# A nanobody against the helix and loop of a BetR domain protein

The site on this BetR domain protein from Occultella posed a problem of recognition with few large handles. A helical face rich in alanine and threonine, with charged residues toward its ends, lay beside a loop of mixed polar and aliphatic character. A binder had to cover both, and compensate for the water it displaced from their polar groups.

Target sequence: MDEDSEARAVDATVTATVRGLAHSRRVTSASLAQLCGIGTSQMTARLNGRASWKLREVVLLARYFQVSLDDLVSGNVSLAPRPKR

Starting nanobody (VHH) sequence: QVQLQESGGGVVGPGGSLRLACAFSGRTSSIPIIAWFRQTPGEERDFVAAINWRIGVASYGDFVEGRFTITRDNAKNTVNLQMNFLKPEDTADYYCAAIDGSRGGSRFGYWGQGTQVTVSS

Co-folded model of the target and the binder:
Amino acid sequence: MDEDSEARAVDATVTATVRGLAHSRRVTSASLAQLCGIGTSQMTARLNGRASWKLREVVLLARYFQVSLDDLVSGNVSLAPRPKR
Amino acid sequence: QVQLQESGGGVVGPGGSLRLACAFSGRTSSIPIIAWFRQTPGEERDFVAAINWRIGVASYGDFVEGRFTITRDNAKNTVNLQMNFLKPEDTADYYCAAIDGSRGGSRFGYWGQGTQVTVSS
Repeated sequence: MDEDSEARAVDATVTATVRGLAHSRRVTSASLAQLCGIGTSQMTARLNGRASWKLREVVLLARYFQVSLDDLVSGNVSLAPRPKR
Repeated sequence: QVQLQESGGGVVGPGGSLRLACAFSGRTSSIPIIAWFRQTPGEERDFVAAINWRIGVASYGDFVEGRFTITRDNAKNTVNLQMNFLKPEDTADYYCAAIDGSRGGSRFGYWGQGTQVTVSS
């Protein structure tokens, strides 16, 4: 199994998942940038797949969207927030 | 359980187009991510594109440069990869794979058998 290609696919999974959650919850890219402490052009690059996510950004996004890191990196989310325990 | 089968590979000249399909059977609601990978002999496998099956949002590898489009068809349980402006370096075996939604993490637990794409120069 080529671990580098799967790591890039995981990065892409985060992108797809964040885009879906942001759309579903009506969160703008500018708000995501502010959340992560990066510029709006930097956030746009991540959302368009032109730059990789940093761990800090993934942690902050998982907290904001109230999903586990595991669910975020696996894409195991739904458009509606799941009920909590 | 999910089974994946690729189709649509073939031989095409440079600049040509091909449309690959990944058909799957089983519980579609249990699959969060379907992705395409490619591999040439003697080289490492490379990530091509991924789509979140549930919400339809896609992401792409750097080398795609806008030339490929991944889409889903919920009614047919398929994911398609439209490949345009093909170059000789796109020659590879193309595999679809899915993340195992029954376990956490980012493991691609289901793999197809592959379909060969050849772009002759």

All structures and effects described here are a structural model's predictions, plausible but untested by experiment. Residues are numbered sequentially along each chain, not by an antibody convention.

Initially, the binder's framework residues F37 and F47 covered the target helix around A9, and binder D46 formed a salt bridge with target R8. Of the binder's variable loops, CDR1 met target T13, G75 and N76, CDR2 spanned helix and loop, and CDR3 reached from target E6 to D70. Each variant was made from the best design so far, called the reference, and compared with it.

## CDR2 and CDR3 across the site

The V57E and F108D variant was predicted to bind the target worse than the starting design. Binder V57 had rested against target A16, and binder F108 against target E6 and A9. The variant had no reliable pose, but carboxylates plausibly suited these largely nonpolar contacts poorly, especially beside the acidic E6. Neither edit was kept.

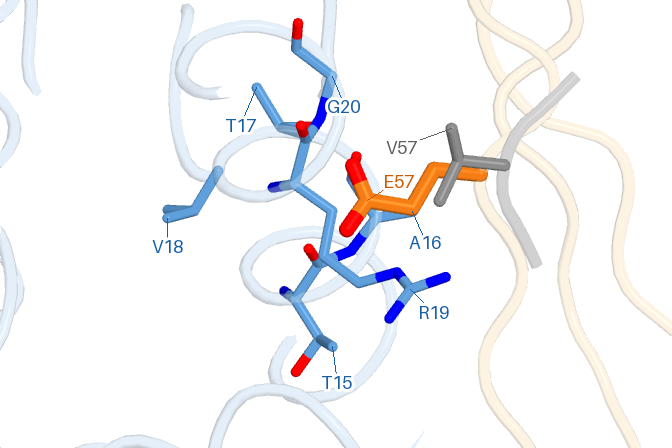
V57E laid onto the earlier pose near target A16, R19 and G20, with the old side chain gray, the new one orange and target residues blue. Dashes in these pictures mark polar contacts in a single prediction; the discussion ignores those that don't recur across predictions.

Carrying R54N and I55V, the binder was impaired in predicted binding. Its R54 had hydrogen-bonded to target N76, while its I55 had touched target L79. Both replacements were shorter and may have fallen short of the loop, although no dependable structure confirmed this. The reference stood.

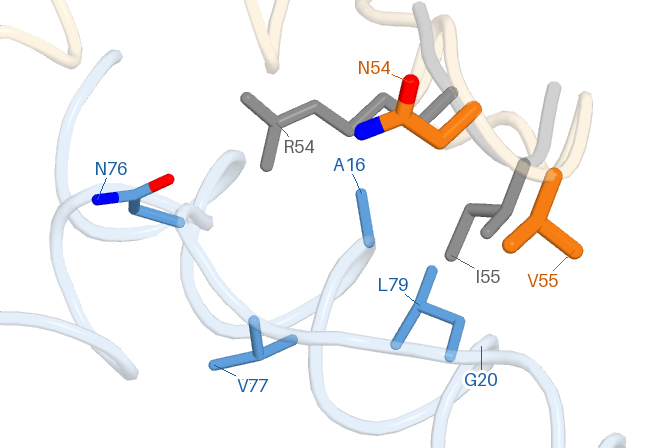
R54N and I55V, with target N76, V77 and L79.

I99T with G105D counted as a loss for modelled binding and was dropped. Binder I99 had only grazed target T13 and S74, whereas the backbone of binder G105 had hydrogen-bonded to target D70. The variant could not be placed with confidence, so repulsion between the new aspartate and D70 remained an inference.

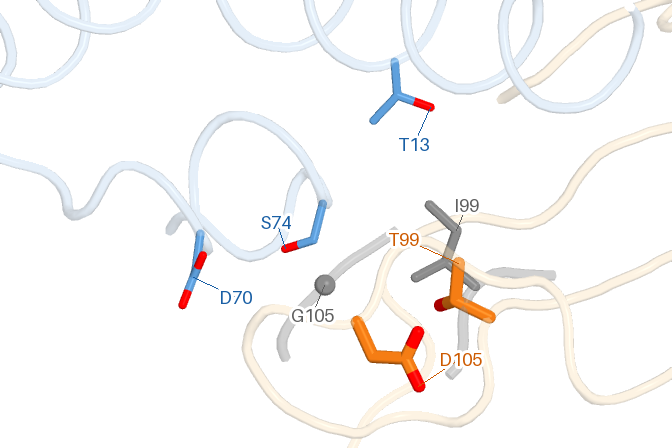
I99T and G105D, with target T13, D70 and S74.

## CDR3 beside target V10, D70 and V73

The S106A variant was predicted to bind far better and became the reference. Binder S106 had lain against target V10 and V73; alanine kept those contacts and added target S74. Removing the hydroxyl probably spared the cost of burying a polar group against valines. Hydrogen bonds also appeared from binder N52 to target T17 and from the binder's G101 backbone to target N76, suggesting that the wider interface had settled more closely.

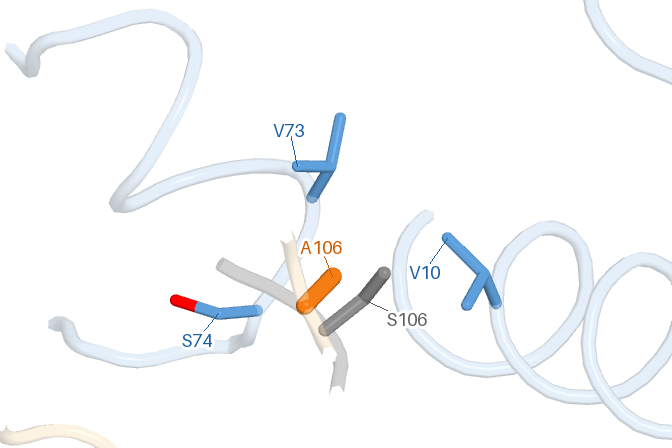
S106A, with target V10, V73 and S74.

With G104L and A106L, the binder was greatly impaired in computed binding, and both edits were discarded. Binder G104 had brushed target D70, but L104 found no lasting partner, and L106 reached only the target residues that alanine already touched. Elsewhere, binder I55 gained target S78 and the F108 backbone bonded to target E6, while the bond from G101 and contacts with target T15 and, through I99, S74 were lost. The added bulk may have shifted the binder.

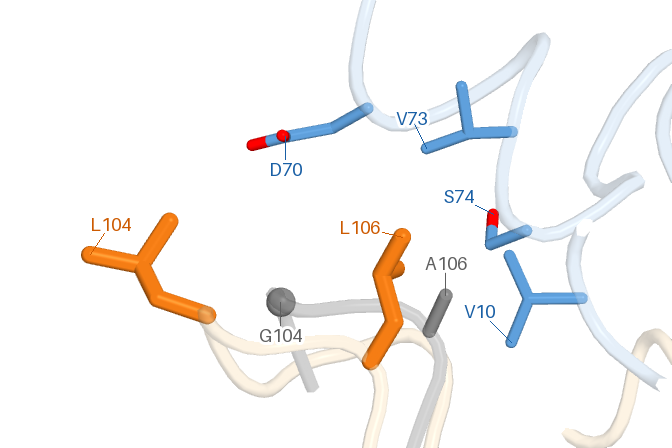
G104L and A106L, with target V10, D70, V73 and S74.

I99G with A106V was a heavy loss for predicted binding and was rejected. Binder I99 had touched target S74, which binder A106 also met alongside target V10 and V73. No trustworthy pose emerged. Glycine may have loosened CDR3, or the branched valine may have crowded a space suited to a methyl group.

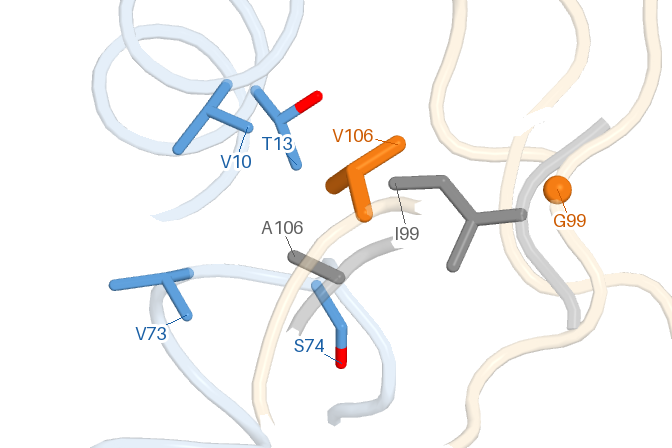
I99G and A106V, with target V10, T13, V73 and S74.

The G105Y variant was expected to bind far worse, so glycine stayed. The backbone hydrogen bond to target D70 disappeared, and the tyrosine merely skimmed target S74. New backbone bonds from binder R45 to target D2 and S5 did not compensate. Glycine probably allowed a close approach or backbone conformation that a side chain hindered.

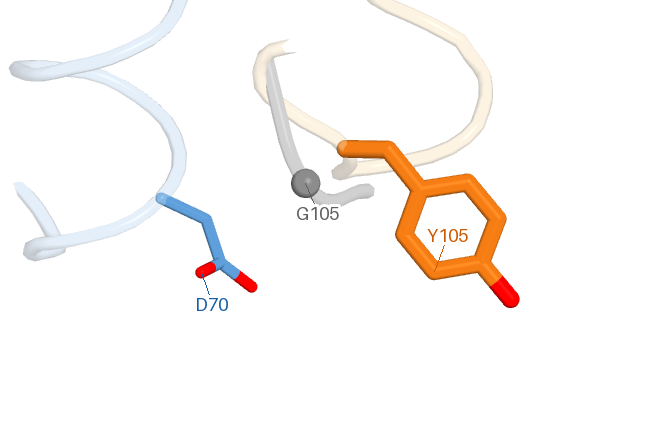
G105Y, with target D70.

## CDR1 and CDR2 at the target loop

Carrying I31R and R54N, the binder was severely impaired in modelled binding, and the reference stood. Binder I31 had made no persistent contact, whereas R54 had hydrogen-bonded to target N76. The variant's pose was uncertain. R54N had now appeared in two unfavorable pairs, which cast suspicion on it without isolating its effect.

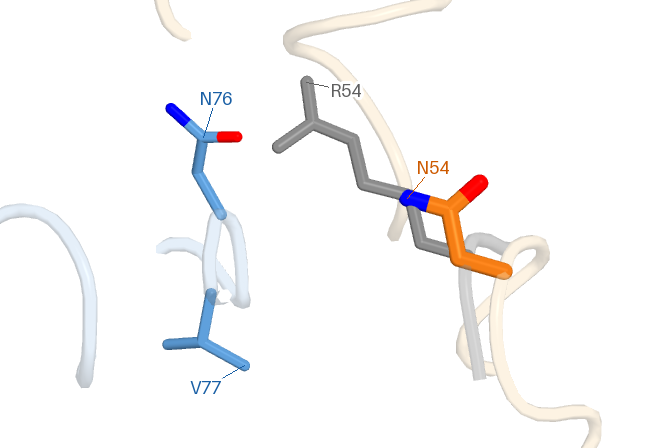
R54N, with target N76 and V77.

R54Q with I55Y amounted to a large predicted loss and was set aside. The edits replaced the binder's partners for target N76 and L79, and no convincing arrangement resulted. Glutamine could still donate hydrogen bonds but lacked arginine's reach and charge, while a rigid tyrosine ring may have fitted the loop less well than isoleucine.

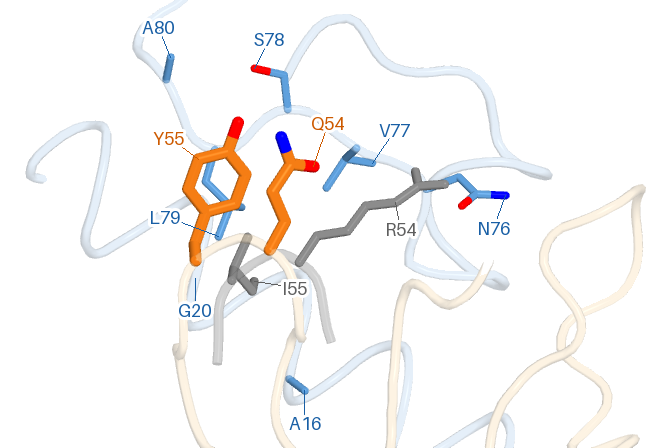
R54Q and I55Y, with target N76, V77, S78 and L79.

The P32I and I33L variant was predicted to bind worse and was not retained. Binder I32 kept proline's contacts with target G75 and N76 but lost S74; binder L33 kept target T13 but lost G75. The hydrogen bond from binder N52 to target T17 also vanished, as did contacts from binder S59 to target T15 and binder I99 to target S74, although the R45 backbone gained a bond to target R8. Reshaping CDR1 apparently disturbed its neighbors.

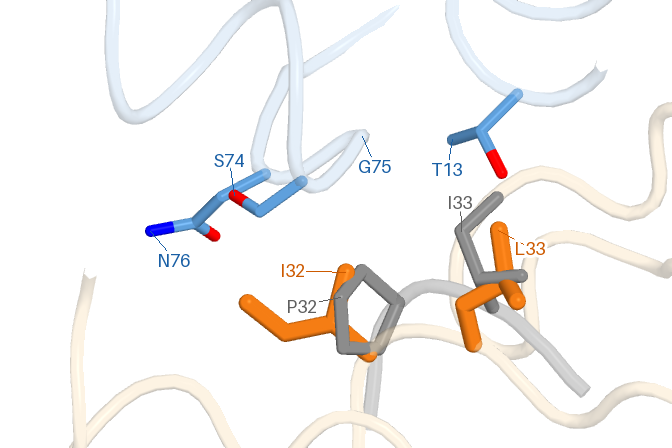
P32I and I33L, with target T13, S74, G75 and N76.

## Along the target helix

With V57I and I99Y, the binder was greatly impaired in predicted binding, and neither edit survived. Binder V57 had lain against target A16 and R19, and binder I99 against target S74. Tyrosine may have been too large for its position, but without a reliable pose the contacts could not assign the cause.

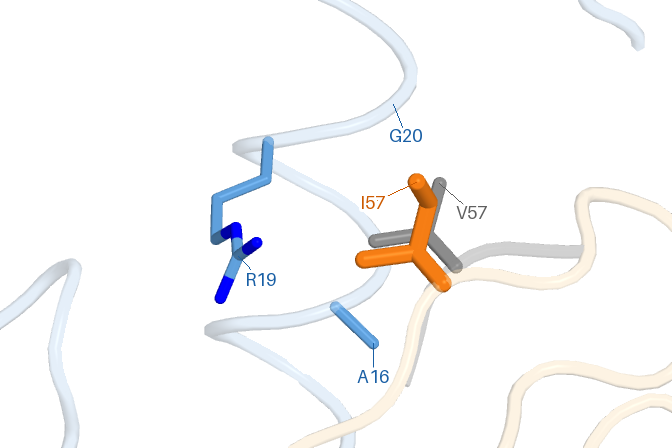
V57I, with target A16, R19 and G20.

F108R alone was a major loss for computed binding, and phenylalanine stayed. Its ring had covered target E6 and A9. Arginine could in principle have paired with the glutamate, yet the variant found no well-defined pose. Together with the earlier aspartate variant, this suggested that the position needed nonpolar surface more than charge of either sign.

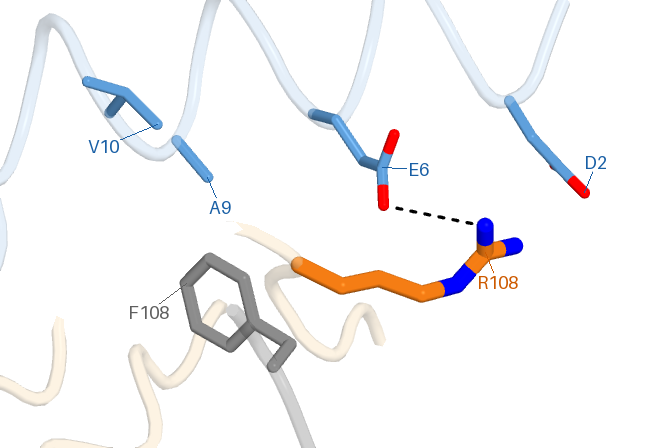
F108R, with target D2, E6, A9 and V10.

The V57F and S59A variant was predicted to bind better, and both edits joined S106A in the reference. Where valine had touched target A16 and R19, binder F57 extended across R19, G20 and H23. Binder A59 kept serine's contacts with target A12 and T15 and added A16, while binder I55 gained target T17. A helical glycine leaves room for a flat ring, and alanine plausibly suited the methyl-rich patch nearby, though the two contributions were not separated.

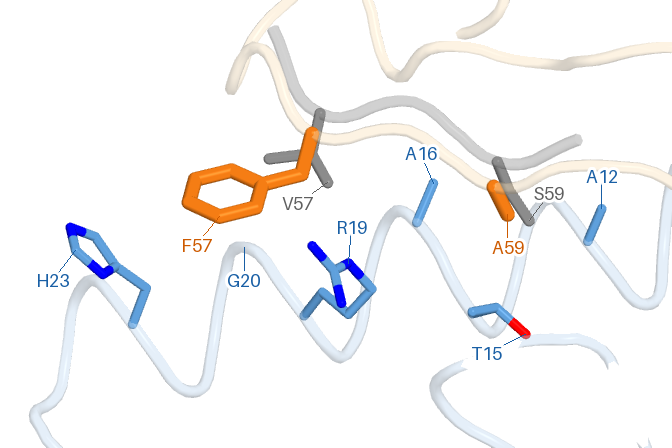
V57F and S59A, with target A12, T15, A16, R19, G20 and H23.

## Where the target's helices and loop meet

Carrying N52F, the binder was severely impaired in modelled binding, so asparagine remained. Binder N52 had bridged helix and loop by hydrogen-bonding to target T17 and the backbone of target G75. The variant could not be positioned reliably; the ring was probably too bulky for that gap.

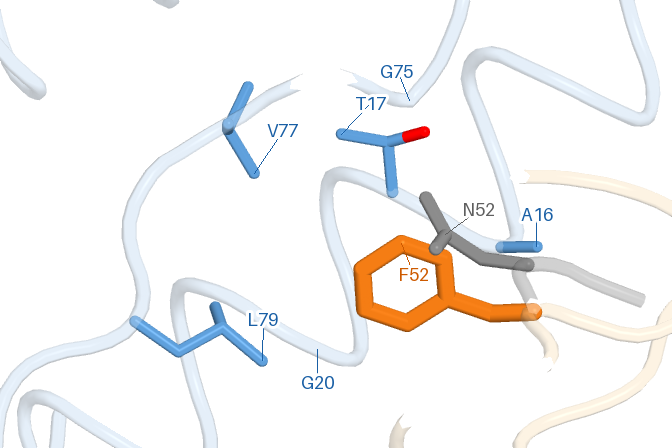
N52F, with target A16, T17, G75 and V77.

I33L with N52L was about neutral for predicted binding, leaving the reference unchanged. Binder L52 traded asparagine's hydrogen bonds for close contact with target A16, T17 and G75. Binder L33 kept target T13, but both it and binder P32 lost G75; binder I55 and A59 lost target T17 and A16, respectively. Leucine, close to asparagine in shape, seemed able to substitute packing for polar bonds, at least in this pairing.

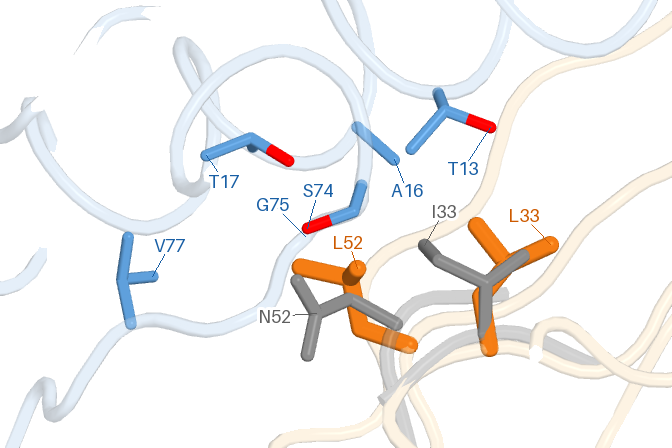
I33L and N52L, with target T13, A16, T17 and G75.

The P32L and I33V variant was expected to bind better and became the reference. Binder position 32 exchanged target G75 for S74 while keeping N76, and V33 retained target T13 but gave up G75. Binder I55 left target T17 and gained V77 and S78, and the bond from binder G101 to target N76 was lost. Fuller contact along the loop may have outweighed the losses. The contrast with P32I and I33L suggested that shape mattered beyond hydrophobicity.

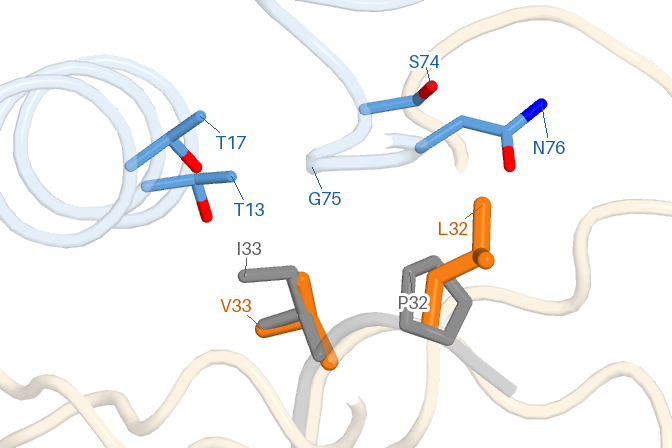
P32L and I33V, with target T13, S74, G75 and N76.

With A50R and A106L, the binder was greatly impaired in computed binding, and both alanines stayed. Binder A50 had made only glancing contact with target A12, while A106 had nestled against target V10, V73 and S74. No credible pose was found. Either enlargement could have obstructed the interface, and arginine may also have buried an unpaired charge.

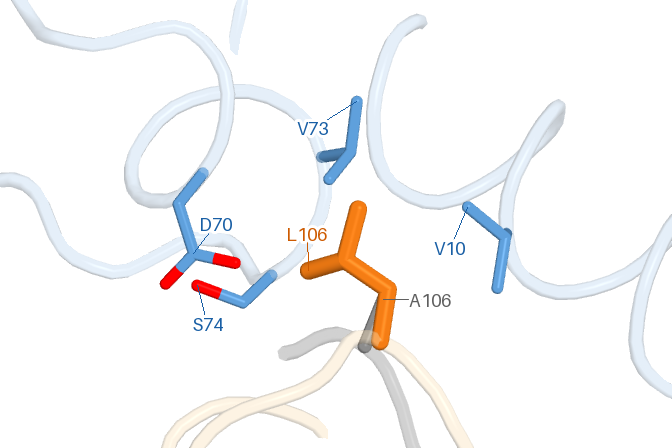
A106L laid onto the earlier pose, with target V10, D70, V73 and S74.

N52G was a loss for predicted binding and was not adopted. Glycine gave up the hydrogen bonds to target T17 and G75 and made no stable contact instead. Binder V33 lost target T13, and binder I55 exchanged target V77 and S78 for A16 and T17. Set beside the phenylalanine and leucine variants, this implied a gap best filled by a medium-sized side chain.

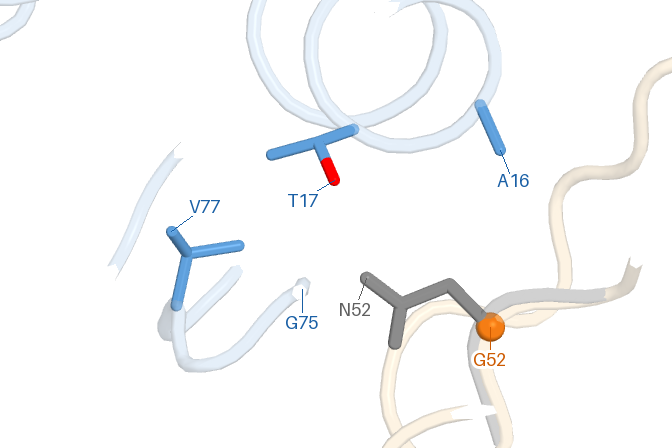
N52G, with target A16, T17, G75 and V77.

## The interface as a whole

The best design carried P32L, I33V, V57F, S59A and S106A, and was predicted to bind far better than the starting nanobody.

Final sequence: QVQLQESGGGVVGPGGSLRLACAFSGRTSSILVIAWFRQTPGEERDFVAAINWRIGFAAYGDFVEGRFTITRDNAKNTVNLQMNFLKPEDTADYYCAAIDGSRGGARFGYWGQGTQVTVSS

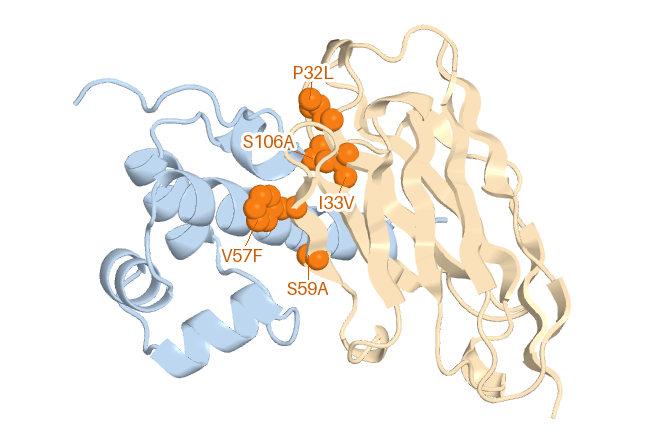
The final complex, with the target pale blue, the binder pale orange and side chains that differ from the start as orange spheres.

Along the helix, the predictions favored aromatic rings toward the ends and small nonpolar residues at close approaches. Binder F108 covered target E6 and A9, and binder F57 covered target A16, R19, G20 and H23, with binder A59 alongside. Alanine at binder position 106, against target V10, V73 and S74, gave the only gain traced to a single edit. The framework supplied F37, F47 and salt bridges from R45 and D46 to target D2 and R8, though none of these was varied.

Around the loop, the predictions favored binder G105 for its backbone bond to target D70, and a medium-sized residue at 52, with asparagine retained and leucine tolerated alongside I33L. They also favored L32 paired with V33, R54 beside target N76, and I55 along target V77 to L79. Every variant that replaced binder I99 fared worse, although always with a second edit.

The predictions disfavored charge at binder position 108, replacement of G105, and either a phenyl ring or no side chain at 52. Less certainly, because the evidence came from paired edits, they disfavored an acid at 57, shortening R54 and enlarging A106.